# Mutating a nanobody against an oyster rpr2-like protein

The target is ribonuclease P protein subunit rpr2-like, from Ostreidae, possibly a single domain of it: MRKGVAAVEKRISYLFQLAHLCITSKDVDKDMCRYHVRNLKRISKKNVIRLHPDIKRKLCKHCDLLLYAGITAKVRVSKRPQRAVNVQCIECKSVKKYPCTNPEYKLWIEKCQDGKE

The starting nanobody, numbered sequentially rather than by an antibody scheme, is: QVQLVESGGGLVQPGGSLRLSCAASGFTFEFYNMAWFRQAPGKEREGVSWLNLLFGRTTYVDSVKDRFTISRHNANNTVYLQMNMLKPEDTAIYYCAASLIINDDYGPDGFDYWGQGTQVTVSS

Predicted structure:
């Protein structure tokens, strides 16, 4: 394993864990969470290191908040025009819809590139 | 409380296939490197395959490359090891292991959590 890549990946993982801690501790600190997410995104881009798509979906594209259901994100199911999971960031109010009723679609997470099964 | 439970081991003829499963509970799955190790009788435990969940990166020891595939199901916190073209030398107890990603020791001593193991036997 190449040393430079491993060190960068460790730093990204550390920042992701810090962002998670910021919103799951007693004293939720959304600003610090965004600070860590912004830093991990900058490092990821600079070093051309791609996060897994499932992780990217947990990061708000508009305000860089870590999306955690029940704390920083509202998750709702809409039935029209087709069944979908709606994930809304509580800070910037942006909504991302994930369709889940296509007969050819088993589960949206089962189409993850790493999930070959 | 972290638990890892392996399944899918058994007896198979040379050239056959098995799929091992490791069901994980009690942690935030994405923070961890997941790995399969194996230990043949009279030998030291050796790494077989590693999966970094944050980046989706997979690694294999040379002896199993192109025959084994590590993967995961996001919905059920399960890691798999698909083993194809099995050889008698693949006979071992296979262990699932987990370590925080910030720990970069990929040998057995670098992993904090272990399953009980599942036996794989490839008959001659």
């Amino acid at each position: 394993m190449r040393k430079g890549v491993a060190a960068v990946e460790k730093r990204i993982s550390y920042l992701f864990q810090l962002a998670h801690l910021c919103i799951t501790s007693k004293d939720v600190d959304k600003d610090m969470c965004r600070y860590h997410v912004r830093n991990l995104k900058r490092i990821s881009k600079k070093n051309v290191i791609r996060l897994h798509p499932d992780i990217k979906r947990k990061l708000c594209k508009h305000c860089d908040l870590l999306l955690y259901a029940g704390i920083t994100a509202k998750v709702r199911v809409s039935k029209r025009p087709q069944r979908a999971v709606n994930v809304q960031c509580i800070e910037c109010k942006s909504v991302k819809k994930y369709p889940c009723t296509n007969p050819e679609y088993k589960l949206w997470i089962e189409k993850c590139q790493d999930g070959k099964e | 409380q972290v638990q890892l439970v392996e399944s899918g081991g058994g007896l198979v003829q040379p050239g056959g296939s098995l799929r091992l499963s490791c069901a994980a509970s009690g942690f935030t799955f994405e923070f961890y490197n997941m790995a399969w190790f194996r230990q043949a009788p009279g030998k030291e435990r050796e790494g077989v395959s590693w999966l970094n969940l944050l980046f989706g990166r997979t690694t294999y020891v040379d002896s199993v490359k192109d025959r084994f595939t590590i993967s995961r199901h996001n919905a059920n916190n399960t890691v798999y090891l698909q083993m194809n073209m099995l050889k008698p030398e693949d006979t071992a107890i296979y262990y699932c292991a987990a370590s925080l990603i910030i720990n970069d020791d990929y040998g057995p001593d670098g992993f904090d959590y272990w399953g009980q193991g599942t036996q794989v036997t490839v008959s001659s």

Each reported effect rests on modelling, so structures and outcomes alike are computed rather than measured.

## CDR2 positions 53 to 55

The first candidate, L53D/L54A, replaces adjacent leucines in the nanobody's CDR2 with an acid and a small side chain. The model cannot place the starting design reliably on the target, so neither leucine has known partners. The candidate is predicted to bind more weakly than the start. Its own placement is just as uncertain, and although the loss of hydrophobic surface may matter, no contacts are available to test that idea.

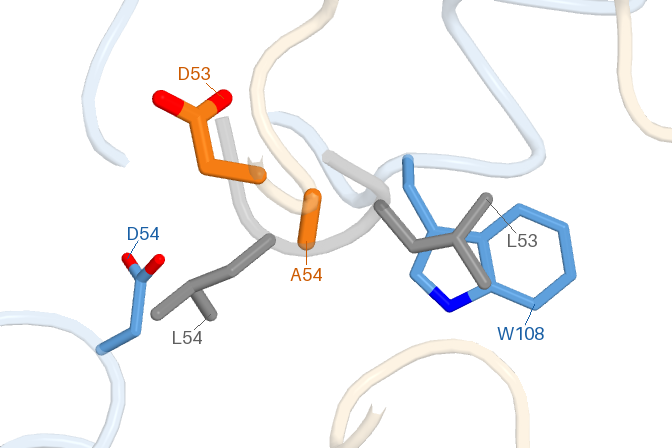
L53D/L54A near target D54 and W108, with old side chains in gray, new ones in orange and target residues in blue. Throughout, dashed lines are the polar contacts of just the one model drawn; the description keeps to bonds found in a majority of the models.

L54G, again made in the starting design, removes the side chain of the second leucine altogether. Predicted binding is weaker, and the complex remains ill defined. Because this mutation stands alone, it suggests that the leucine contributes something, either nonpolar bulk or a restraint on the loop that flexible glycine cannot supply.

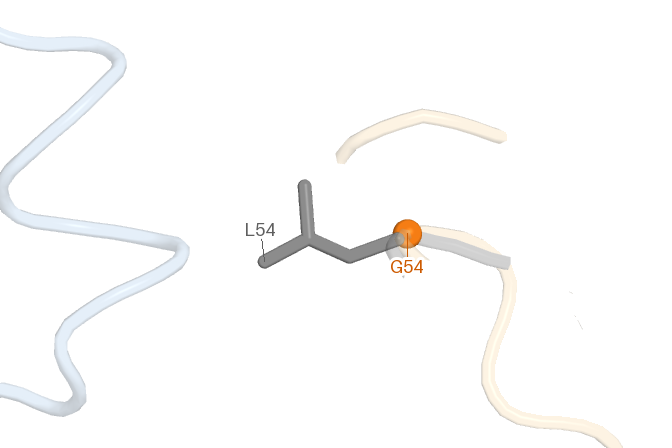
The site of L54G, with no target residue close enough to be drawn.

F55W enlarges the next CDR2 residue, whose partners are likewise unknown, from a phenyl ring to an indole. This candidate is expected to bind more weakly than the start. No dependable binding mode emerges to explain why, and the starting sequence remains the best design so far.

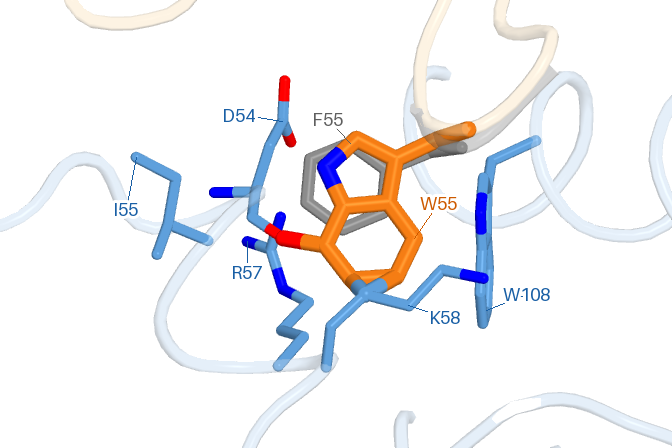
F55W with target residues D54, I55, R57, K58 and W108.

## CDR1 and its neighbouring loops

T28N exchanges a CDR1 threonine, also without defined contacts, for asparagine. The candidate is predicted to bind much more tightly and becomes the best design so far. The nanobody now has a well-defined position, with N28 resting against target Y68 and W108. A flat amide may lie against these aromatic rings more easily than branched threonine does, though an effect on the shape of CDR1 is also possible.

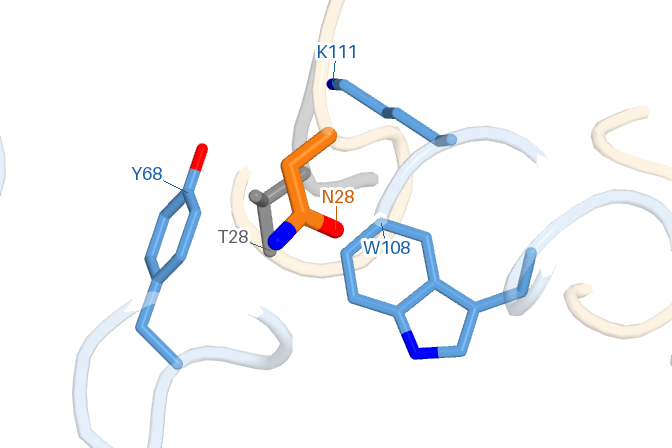
T28N with target residues Y68, W108 and K111.

With T28N carried forward, N28F/R57N/L100H alters all three loops. Before mutation, N28 meets target Y68 and W108, the nanobody's R57 in CDR2 forms a salt bridge with target E9, and L100 in CDR3 lies against target Q17 and H20. Much weaker binding is predicted, and the model can no longer settle on a placement. Asparagine lacks the charge needed for the salt bridge, and phenylalanine may crowd the aromatic site, but the three effects cannot be separated.

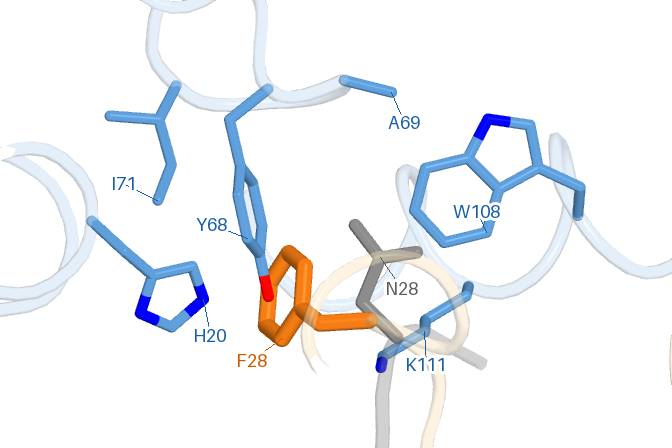
N28F overlaid on the earlier complex, with target H20, Y68, A69, I71, W108 and K111.

N28T/D105Y returns threonine to the position beside target Y68 and W108 and replaces a CDR3 aspartate that has no consistent partner. The pair is predicted to bind much more weakly. The nanobody moves, leaving T28 only grazing target H20 and Y105 still without a partner. Its F31 leaves target K58, L66 and Y68 for Q17, while its E30 and L54 pick up target I55 and I12, respectively. Losing the asparagine plausibly unseats CDR1, although the second mutation could also be responsible.

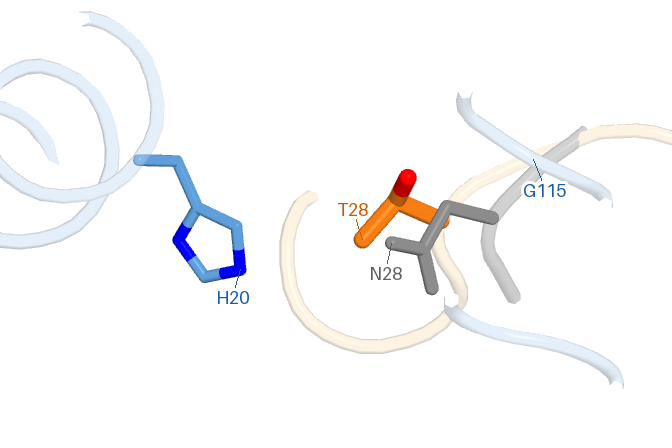
N28T with target residues H20 and G115.

The next candidate carries D105Y alone, keeping N28 and changing only the aspartate that makes no lasting contact. It too is expected to bind much more weakly than the best design so far. The tyrosine finds no partner, and the only addition is a contact between the nanobody's L54 and target L51, so the contacts do not explain the decline. The aspartate may matter through CDR3 conformation or overall charge. This result also means that the previous loss cannot be assigned to N28T alone.

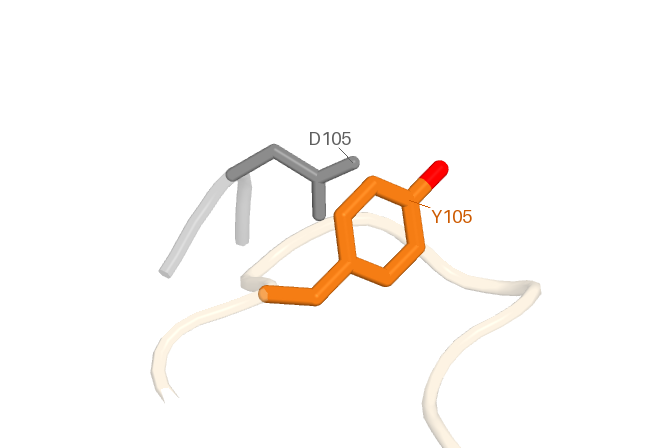
The site of D105Y, with no target residue near enough to appear.

E30A/F55Y/I102V again changes one residue in each loop. The nanobody's E30 lies along target K58 and forms a salt bridge with it, F55 sits among target E9, I12, I49 and L51, and I102 has no regular partner. The prediction is for much weaker binding, with no reliable placement. Alanine cannot pair with the lysine, and tyrosine brings a hydroxyl into a largely aliphatic patch. Either could be costly, but neither is isolated here.

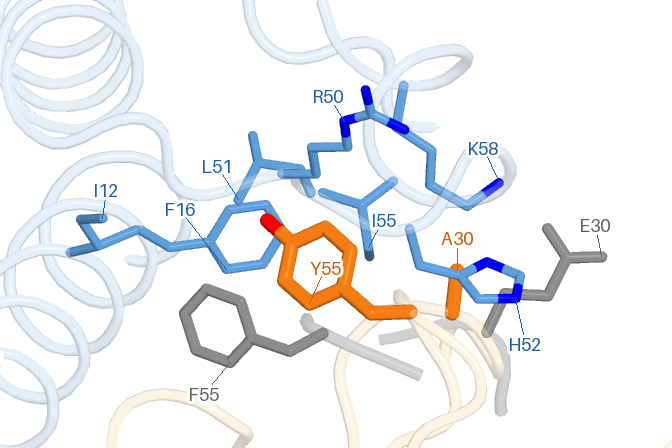
E30A and F55Y overlaid on the earlier complex, with target I12, F16, R50, L51, H52, I55 and K58.

G26L/F31V/L53F adds bulk at two positions and removes it at a third. In the nanobody, G26 makes no persistent contact, F31 reaches target F16, H20, K58, L66 and Y68, and L53 touches target I55. This combination is predicted to bind more weakly. The nanobody settles differently, with L26 still unengaged, V31 retaining only F16 and H20, and F53 spreading over target H52, D54 and I55. Its F27 gains target T24 and its E30 gains F16 and H20, but N28 loses Y68 and L100 loses H20. Valine is probably too short to span the phenylalanine's site, and the contacts gained apparently do not compensate.

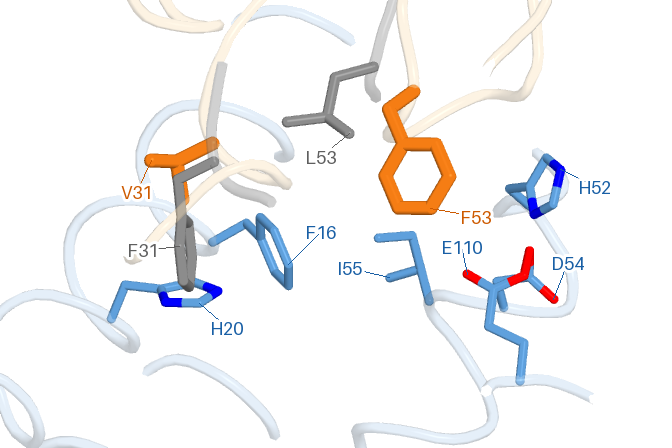
F31V and L53F with target F16, H20, H52, D54, I55 and E110.

N28H/F31Y changes two CDR1 residues that share target Y68, with N28 also touching W108 and F31 lying in the site just described. Modelled binding is much weaker, and the position of the nanobody becomes uncertain. Both replacements are larger than the originals, so this region may have little spare room, though either mutation could account for the result. T28N remains the only mutation retained.

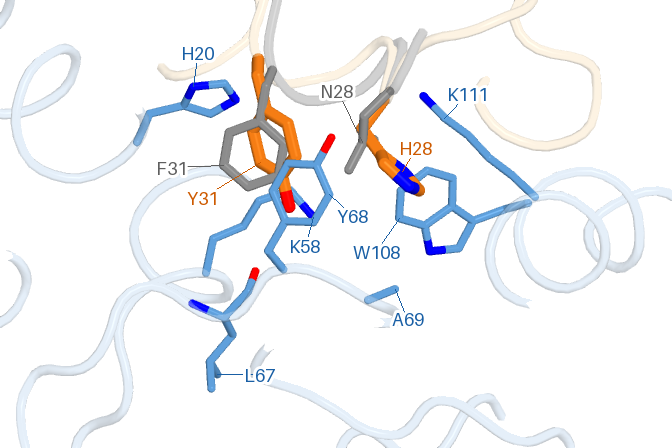
N28H and F31Y overlaid on the earlier complex, with target H20, K58, L67, Y68, A69, W108 and K111.

## CDR3 and the rest of the binding face

L53V/L100P/I101P shortens the CDR2 leucine that touches target I55 and puts consecutive prolines into CDR3, where L100 meets target Q17 and H20 and I101 meets Q17. The candidate is predicted to bind more tightly, and all three mutations are carried forward. V53 only brushes target H52 and I55, and P100 only brushes Q17, but P101 now lies against F16. Elsewhere, the nanobody's I102 gains target Y14 and Q17, and its framework residue N74 forms a hydrogen bond with target D54. The prolines may hold CDR3 in a shape suited to the target helix, although no candidate separates their effect from that of L53V.

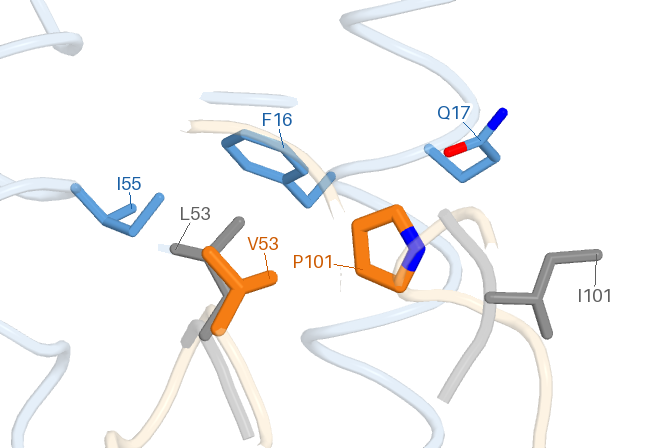
L53V and I101P with target F16, Q17 and I55.

L54V shortens a nanobody residue that, in the new best design so far, contacts target S13, F16 and I55 and makes a backbone-to-backbone hydrogen bond with H52. Weaker binding is predicted. Valine keeps that bond and the contact with F16 but no longer reaches S13 or I55, while the nanobody's P101 gains Q17. The cost therefore seems to lie in side-chain reach, which agrees with the earlier results for alanine and glycine at this position.

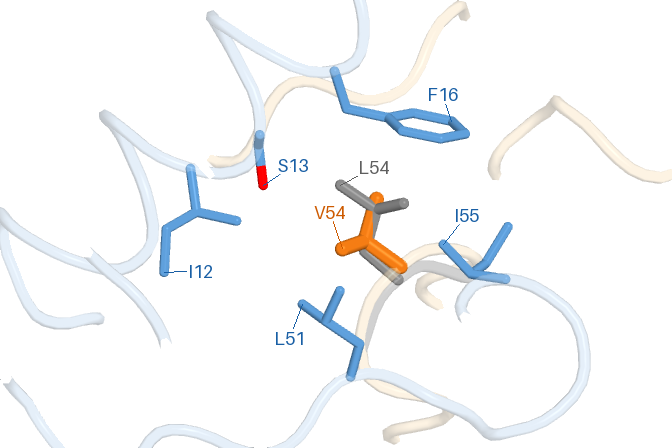
L54V with target I12, S13, F16, L51 and I55.

F29Y adds a hydroxyl to a CDR1 phenylalanine that has no stable contact with the target. The candidate is predicted to bind about as tightly as the best design so far, and the mutation is not retained. Tyrosine does not engage the target either, and presumably preserves whatever role the ring has within the nanobody.

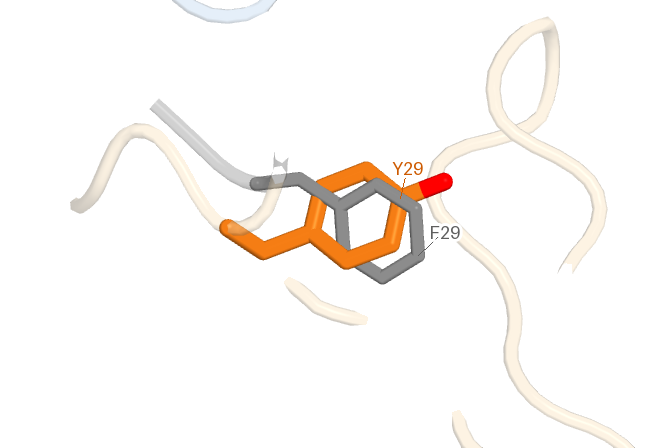
The site of F29Y, with no target residue close enough to be shown.

I102F/Y106R changes two CDR3 residues, an isoleucine lying against target S13, Y14 and Q17 and a tyrosine with no regular partner. This pair is expected to bind more tightly and becomes the best design so far. F102 covers target F16, Q17 and H20, and its backbone forms a hydrogen bond with Q17, while R106 remains unengaged. The improvement comes even though the nanobody's P101 loses F16 and its D104 loses a salt bridge with target K10. A broad ring probably suits the aromatic stretch of this helix, but an indirect contribution from Y106R cannot be excluded.

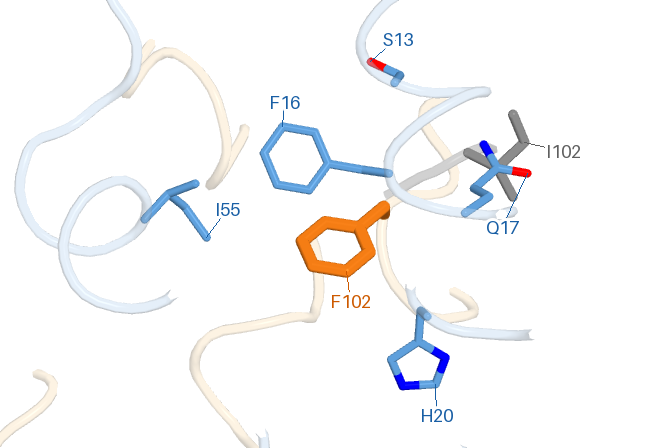
I102F with target S13, F16, Q17, H20 and I55.

## The CDR1 and CDR2 contact sites

N28D/F31Y/L54Y introduces a charge and two tyrosines. Beforehand, the nanobody's N28 touches target Y68 and W108, F31 touches H20, K58, L66 and Y68, and L54 touches S13, F16 and I55 while its backbone bonds to H52. The candidate is predicted to bind much more weakly. The nanobody is displaced, and none of the new residues holds a consistent contact. Its E30, P101 and F102 also lose target K58, H20 and F16, respectively. Larger or more polar groups may fit these sites poorly. F31Y has now appeared in two candidates with large predicted losses, but never alone.

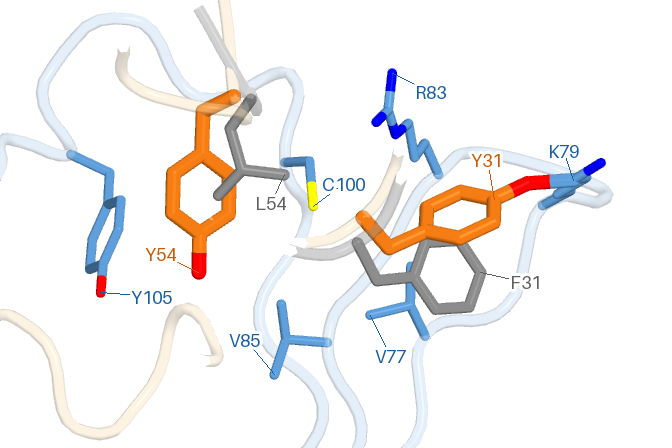
F31Y and L54Y with target V77, K79, R83, V85, C100 and Y105.

E30W/R57L/N103Y replaces the nanobody's salt-bridge partners for target K58 and E9, along with a CDR3 asparagine that lightly touches Q17. Predicted binding is much weaker than for the best design so far. In the altered placement, W30 still lies against K58 but cannot pair with its charge, L57 meets target R2 instead of E9, and Y103 only skims Q17. The nanobody's N28 also loses W108. The missing salt bridges are the likeliest cause, suggesting that hydrophobic bulk is a poor substitute for complementary charge here.

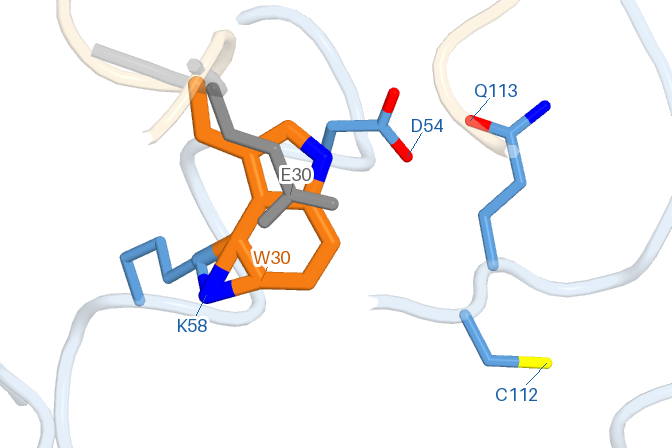
E30W with target D54, K58, C112 and Q113.

## What the target asks of a binder

The best design overall carries T28N/L53V/L100P/I101P/I102F/Y106R. It has a confidently modelled interface and is predicted to bind much more tightly than the start.

Its sequence is: QVQLVESGGGLVQPGGSLRLSCAASGFNFEFYNMAWFRQAPGKEREGVSWLNVLFGRTTYVDSVKDRFTISRHNANNTVYLQMNMLKPEDTAIYYCAASPPFNDDRGPDGFDYWGQGTQVTVSS

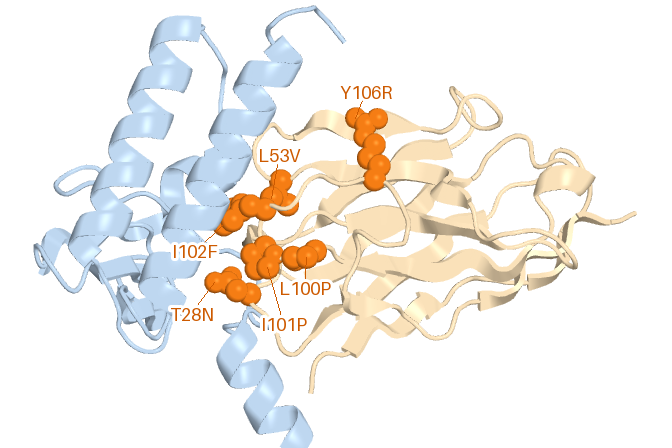
The whole final complex, with the target in pale blue, the nanobody in pale orange and side chains that differ from the start as orange spheres.

In CDR1, the predictions favor asparagine at position 28, against target Y68 and W108, and phenylalanine at 31, among H20, K58, L66 and Y68. In CDR2, they favor leucine at 54, long enough to reach target S13, F16 and I55 while its backbone bonds to H52, and phenylalanine at 55, beside E9, I12, I49 and L51. Complementary charges accompany this packing, with the nanobody's E30 paired to target K58 and its R57 to E9. The framework also takes part, through N74 with target D54 and N77 with K111.

In CDR3, the predictions favor prolines at 100 and 101, the latter against target H20, followed by phenylalanine at 102 over F16, Q17 and H20. These arrived together with V53 or R106, so their individual contributions remain uncertain.

Single mutations argue against shortening the nanobody's L54, enlarging F55 to tryptophan, or replacing D105 with tyrosine, even though that aspartate has no steady partner. Combined mutations argue, less directly, against removing the salt bridges, putting a ring or an acid at position 28, or exchanging F31 for valine or tyrosine.